An exposed strand edge with greasy side chains beside it poses a double problem: a binder must satisfy backbone hydrogen bonds while covering a nonpolar surface ringed by charges. That was the site on this target, a CarD-like/TRCF RNAP-interacting domain-containing protein from Jeotgalibaca, and the binder was a 64-residue miniprotein. All structures and binding outcomes here came from computation, not from measurement.

Target sequence: MYQVEDYIIYGNEGVCQIEAIEMLDLLKSGKEKAYYVLQPVYRNGTVYTPVDTKVFMRHVITEEAANDLIDQMPSIRAEASGPTNASILKNKYTAAIQENNATDLIQLIKSIYKKAAIAQEKNKKMGQTDKFFLRKSEDLLYGELAVALDMPRNRVRDHVEQRLADLARK

Starting binder: MRELSRAAALRLAIEGARLLLARFAFPDDAEVVVDVPDDDDPDRRFRLRITLNGDGSFTVEELQ

The predicted pose of the binder on its target:
Amino acid sequence: MYQVEDYIIYGNEGVCQIEAIEMLDLLKSGKEKAYYVLQPVYRNGTVYTPVDTKVFMRHVITEEAANDLIDQMPSIRAEASGPTNASILKNKYTAAIQENNATDLIQLIKSIYKKAAIAQEKNKKMGQTDKFFLRKSEDLLYGELAVALDMPRNRVRDHVEQRLADLARK
Amino acid sequence: MRELSRAAALRLAIEGARLLLARFAFPDDAEVVVDVPDDDDPDRRFRLRITLNGDGSFTVEELQ
């Protein structure tokens, strides 16, 4: 059960804050249902969703878990090869994002960057599907890390890079 | 300075969602814009966009 003021991951909206729980009789059936009132942190619009929704929900990770995740990033394997069919690739990326697992998001991001680096060596540009899903995955990951670490989203990349650089000097 | 109250906004969002449900048997990304005049300032209007998301949820956004 989620509480008012909790920060949560909600489907493909990414990070939201629960602002309220409201009892609504949307269908005028005489029977009220409980709804979460969700405010996406990084965009306008308030989402009203039933508390028994089938859309993925979980708490934003803790600061401790976020730091552990950052420390693990170098050990997460990247895959450079994969489906060349655009439709199959899109389905694979969509499924990976829908799992809403931070480690899977990191693997996806690293794999797209590795694929892009290989393409650049061959004078080829990153494909449109890769660009779209890279942006989506980074928005989700950095948005969650920003909330967990209590910092602006636009500072997260520099923070991660600095922390990993500090660890490499050991 | 005059803000539409949260309770009034919710009531209007529910009415908008009900209008969409009444017009579409299985709405998927259906939306409506509701204009609400400011009771204290006849030259000011609040505009809300209500969207049925197709998964049992709906979104309410104030438009400028």

The binder's first helix lay across target Leu24 and Leu26, while its third strand paired with target Thr46 and Tyr48. Each candidate was compared with the working design, the best so far.

## Candidate 1: R18A

Binder Arg18, in the helix, hydrogen-bonded to the backbone of target Asp25 and Leu26 and packed against Leu26 and Lys28. With R18A, computed binding was essentially unchanged. Alanine only grazed Leu26, but losing the hydrogen bonds may have been offset by removing a positive charge near Lys28. The starting binder remained the working design.

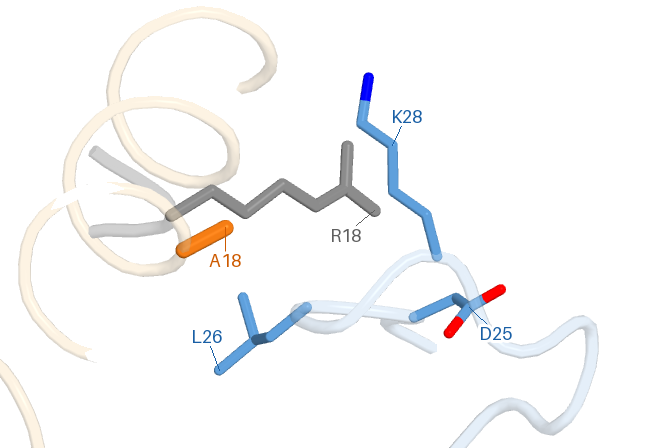
R18A near target Asp25, Leu26 and Lys28, with the old side chain gray, the new one orange and target residues blue. Only one of the repeated predictions is pictured each time, with dashes for its possible hydrogen bonds; the text counts only contacts that most of the models share.

## Candidate 2: L10R+L21Q+D55W+S57K

Binder Leu10 rested on target Glu22, Leu24 and Tyr48, Leu21 on Leu26, Asp55 on Val55, and Ser57 on Thr49. Computed binding went down sharply, and the complex could not be placed reliably. Putting charged arginine against nonpolar side chains was a plausible cause, though no mutation was isolated.

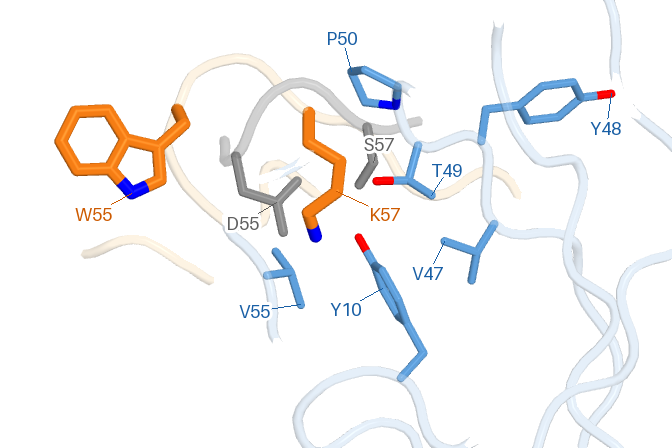
S57K and D55W with target Tyr10, Val47, Tyr48, Thr49, Pro50 and Val55.

## Candidate 3: F58E+V60M

Binder Phe58 covered target Leu24, Leu26 and Tyr48 and paired with Tyr48's backbone; Val60 paired with Thr46 and leaned on Tyr48. Replacing both sent computed binding down. The binder docked differently, and neither new residue held a contact. A carboxylate probably made a poor substitute for a ring on this greasy patch.

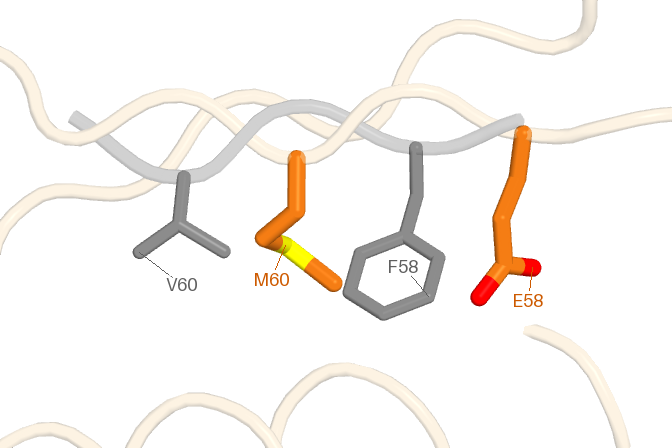
F58E and V60M, with the old binder laid onto the new pose.

## Candidate 4: V60Y

Binder Val60, which touched target Thr46 and Tyr48, was now changed alone. Computed binding went down steeply, leaving no trustworthy pose. Valine is compact and favors strands, so the larger tyrosine may have crowded Tyr48 and disrupted the backbone pairing.

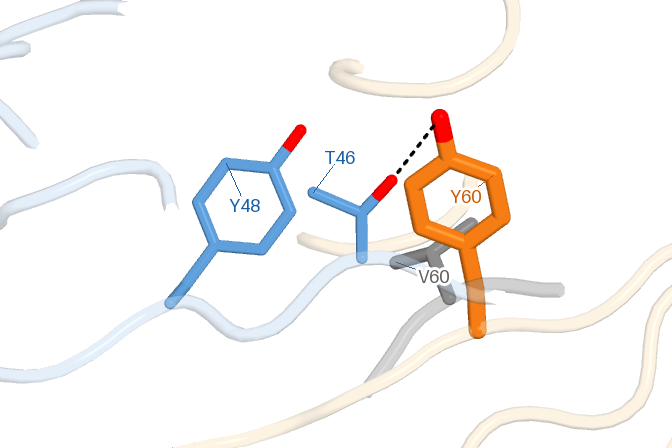
V60Y beside target Thr46 and Tyr48.

## Candidate 5: A17E+R18V+V60H+E61F

Binder Ala17 skimmed target Leu26, Arg18 held the loop around it, Val60 paired with Thr46, and Glu61 lay against Asn44 and Gly45. Again computed binding went far down, with no dependable pose. Another ring at position 60 could have been responsible, as could a charge beside Leu26.

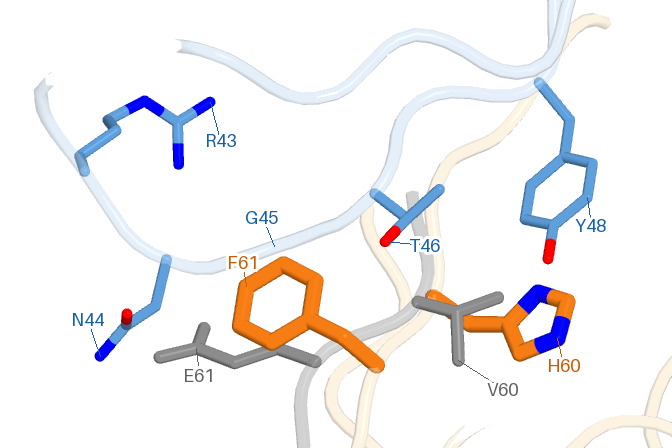
V60H and E61F laid onto the earlier pose, with target Arg43, Asn44, Gly45, Thr46 and Tyr48.

## Candidate 6: A17M+R18E+L21A+F58N

All four original binder residues touched target Leu26, Ala17 only lightly, and Phe58 also reached Leu24 and Tyr48. Computed binding went down heavily, and the docking became uncertain. Losing Leu21 and Phe58 together probably removed too much nonpolar cover.

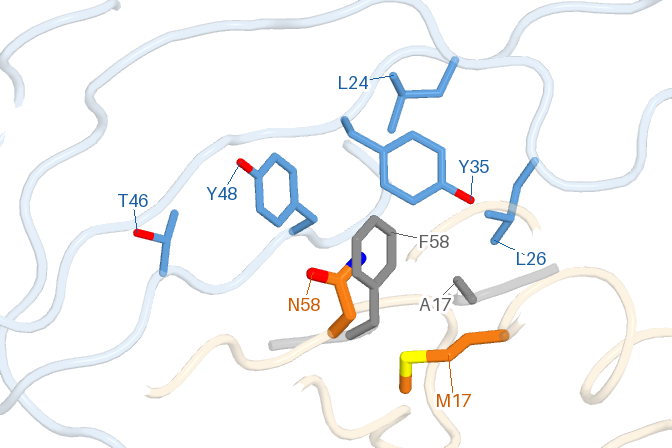
F58N and A17M laid onto the earlier pose, with target Leu24, Leu26, Tyr35, Thr46 and Tyr48.

## Candidate 7: R18K+S57G

Binder Arg18 bonded to the backbone of target Asp25 and Leu26, and Ser57 sat against Thr49. This pair took computed binding down. Lysine still packed on Leu26 but kept only the Asp25 hydrogen bond, glycine brushed Tyr48, Thr49 and Pro50, and binder Thr59 left target Gly45. Since alanine had been tolerated at position 18, glycine loosening the strand seemed the likelier cause.

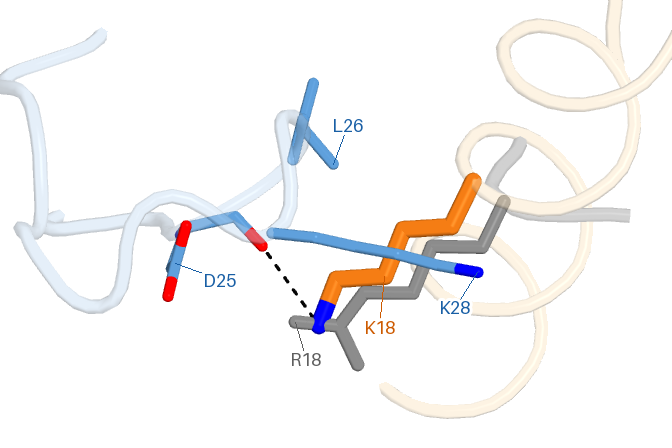
R18K with target Asp25, Leu26 and Lys28.

## Candidate 8: A9L+D29P

Neither binder Ala9, in the helix, nor Asp29, in a loop, had a lasting target contact. Computed binding went up, making this the working design. Leu9 lightly touched target Thr46 and Tyr48, and binder Phe58 gained target Tyr35; Pro29 stayed clear. Leucine may have filled out the interface edge, or proline stiffened its loop.

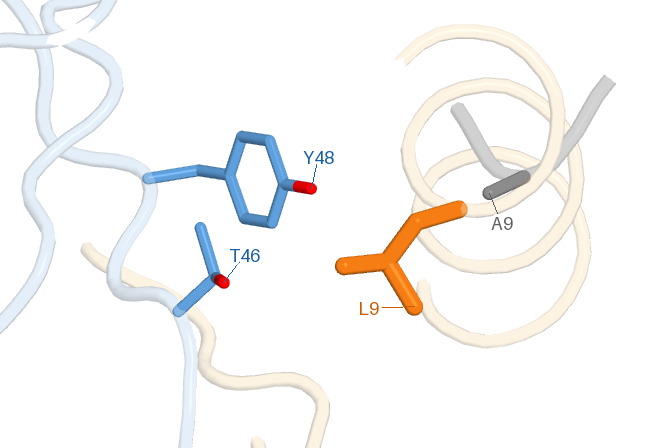
A9L near target Thr46 and Tyr48.

## Candidate 9: E3R+I14L+D41E+N53F

Binder Ile14 packed against target Leu24, whereas Glu3, Asp41 and Asn53 had no stable contacts. Computed binding went up again, and all four mutations were carried forward. Only Leu14 met the target, at Leu26.

Binder Gly56 gained a backbone hydrogen bond to target Tyr35, Thr59 met Val47, and Glu61 formed a salt bridge with Arg43. Meanwhile binder Asp55, Phe58 and Glu61 released target Val55, Leu26 and Gly45, respectively. The strand may have seated better, but no single mutation could be credited.

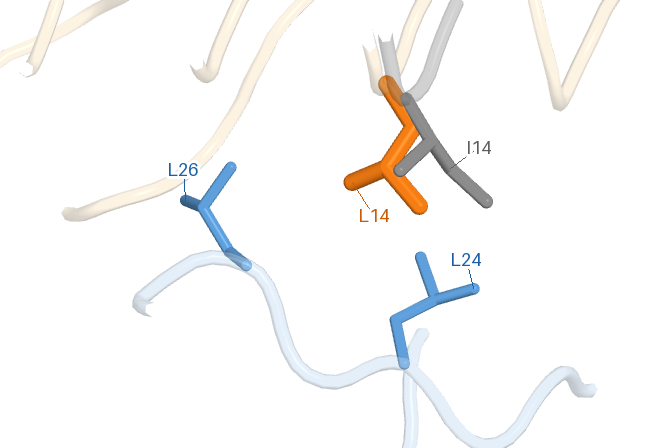
I14L with target Leu24 and Leu26.

## Candidate 10: A13I

Binder Ala13, in the helix, packed against target Tyr48. With isoleucine there, computed binding went down sharply. Ile13 met target Leu26 instead, as did binder Phe58, while binder Leu10 lost Glu22 and Tyr48, and Arg18 lost its hydrogen bond to Leu26. The branched side chain probably wedged the helix out of its close fit.

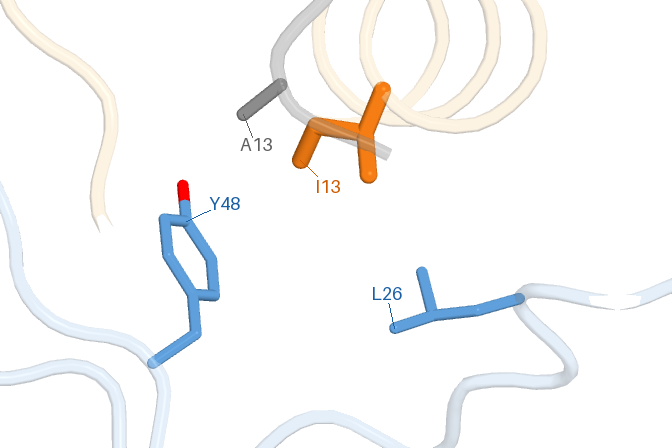
A13I with target Leu26 and Tyr48.

## Candidate 11: L9F+E62K

Binder Leu9 grazed target Thr46 and Tyr48, and Glu62 made a backbone hydrogen bond with Asn44. The result was a large downward step in computed binding. Phe9 kept the same light contacts, Lys62 had none, and binder Leu14 gained target Leu24. Ring bulk or the charge reversal near target Arg43 might have hurt, but the contacts did not explain so large a loss.

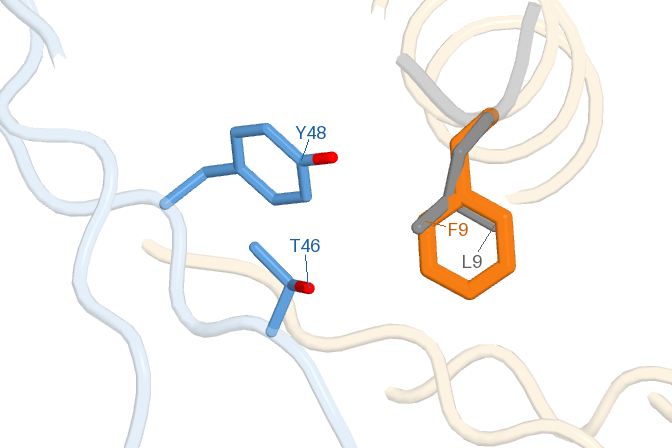
L9F beside target Thr46 and Tyr48.

## Candidate 12: E61Q

Binder Glu61 formed the salt bridge with target Arg43. Neutralizing it left computed binding about level, and the mutation was not kept. Gln61 merely brushed target Asn44 and Gly45, suggesting that the ion pair contributed little, as is common where water competes.

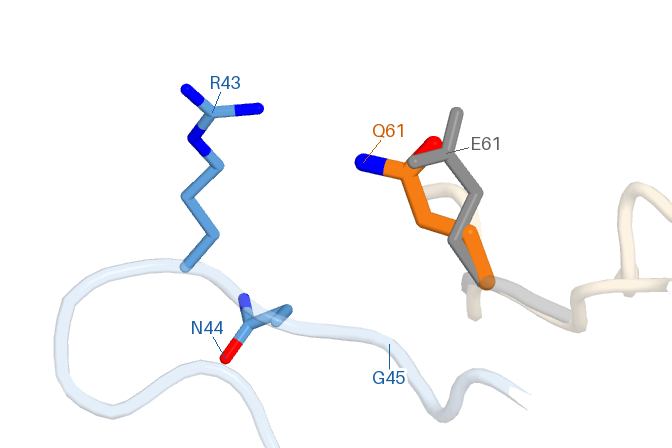
E61Q with target Arg43, Asn44 and Gly45.

## Candidate 13: R2K

Binder Arg2, near the chain's start, made glancing contact with target Gln39 and Thr46. Computed binding hardly moved, so the working design stood. Lysine lost those contacts, which had probably been incidental.

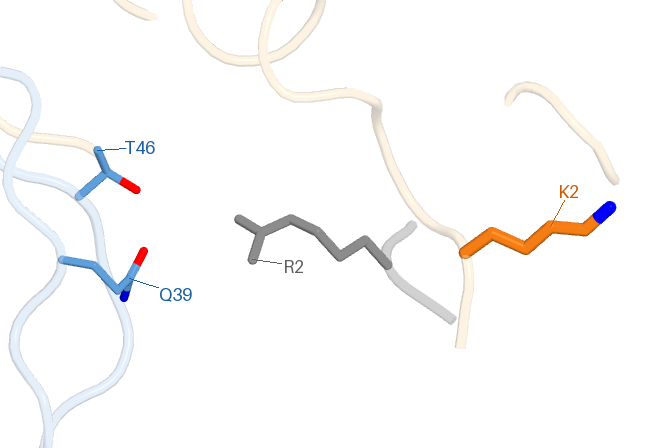
R2K with target Gln39 and Thr46.

## Candidate 14: F24Y

Binder Phe24 sat in a loop with no persistent target contact. Adding a hydroxyl sent computed binding up, and this became the working design. Tyr24 did not engage the target either, so the contacts offered no explanation; an effect on the binder's own fold was possible.

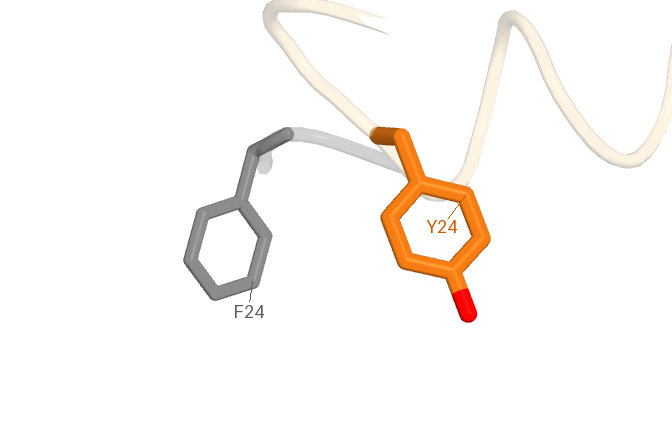
F24Y, with the old binder laid onto the new pose.

## Candidate 15: Y24F+E41D+E61D+E62R

Of these binder residues, only Glu61 consistently engaged the target, at Arg43. Computed binding went down. Asp61 preserved that salt bridge, Arg62 grazed target Asn44, and binder Arg6 gained a salt bridge with target Glu19; Phe24 and Asp41 made no contact. Undoing F24Y may have contributed, as may another positive charge at position 62.

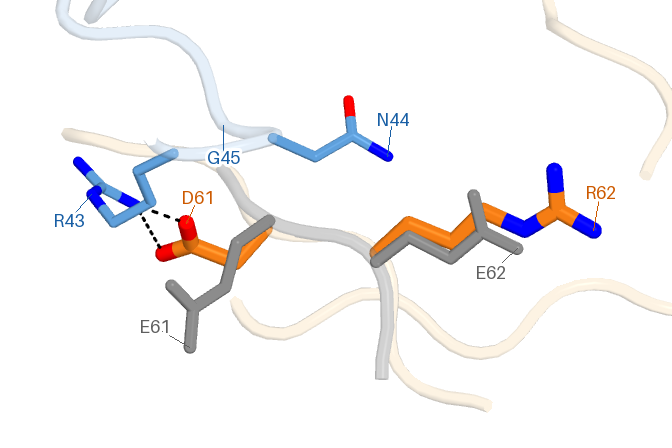
E61D and E62R with target Arg43, Asn44 and Gly45.

## Candidate 16: L10M+L14G+R18F+L21R

Binder Leu10 covered target Glu22, Leu24 and Tyr48, while Leu14, Arg18 and Leu21 surrounded Leu26. Down went computed binding, by a wide margin, and the pose shifted. Met10 and Gly14 only skimmed target Lys28, and Phe18 and Arg21 held nothing. Binder Ala13 lost target Tyr48, although Phe58 regained Leu26. Stripping the leucines and inserting helix-weakening glycine probably dismantled the binding face.

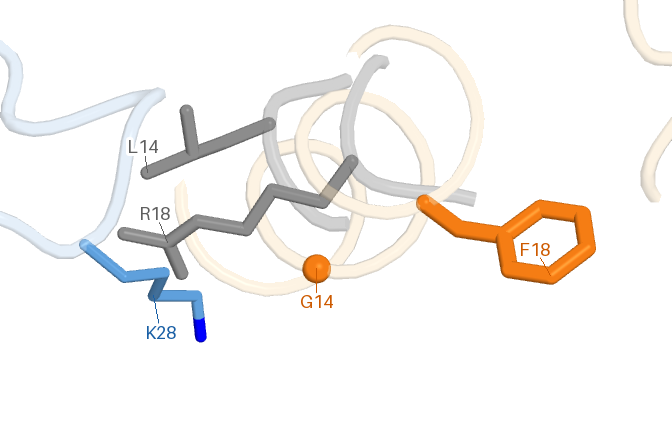
R18F and L14G near target Lys28, with the old binder laid onto the new pose.

## Candidate 17: L19A

Binder Leu19, in the helix, had no regular target contact. Trimming it made no real difference to computed binding, and it was not adopted. Ala19 also stayed clear, consistent with a position outside the interface.

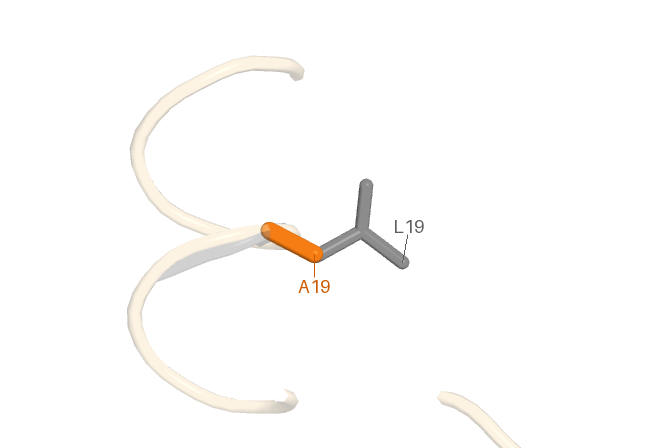
Close-up of L19A.

## What the target wanted

The best design was candidate 14, carrying E3R+A9L+I14L+F24Y+D29P+D41E+N53F. Its computed binding was far above that of the start, with a confidently predicted interface.

Final binder: MRRLSRAALLRLALEGARLLLARYAFPDPAEVVVDVPDDDEPDRRFRLRITLFGDGSFTVEELQ

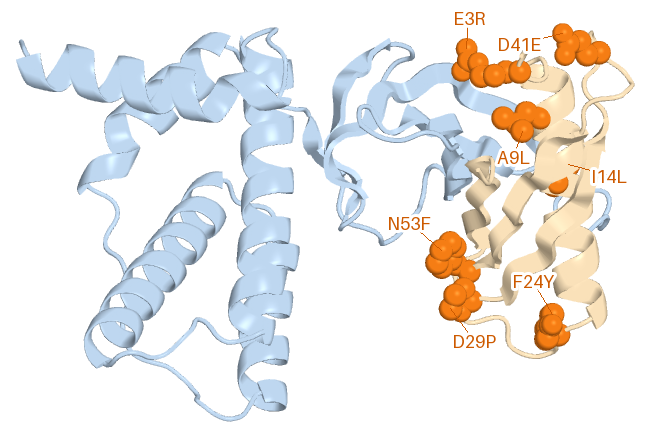
The final complex, with the target pale blue, the binder pale orange and side chains differing from the start as orange spheres.

The predictions favored nonpolar cover for target Leu24, Leu26 and Tyr48, supplied by binder Leu10, Leu14, Leu21 and aromatic Phe58, although these were changed only in combinations. They also favored backbone pairing from binder Phe58 and Val60 to target Tyr48 and Thr46. Single mutations gave the clearest guidance: small alanine at binder position 13, compact valine at 60, and tyrosine at 24 despite its lack of contact. Binder Arg18 and Glu61 made polar contacts at the rim, yet each could be replaced at little predicted cost.

The predictions argued against extra bulk at binder positions 13 and 60 and, less certainly, against charges on the nonpolar face, glycine in the contacting helix or strand, and a positive side chain at 62.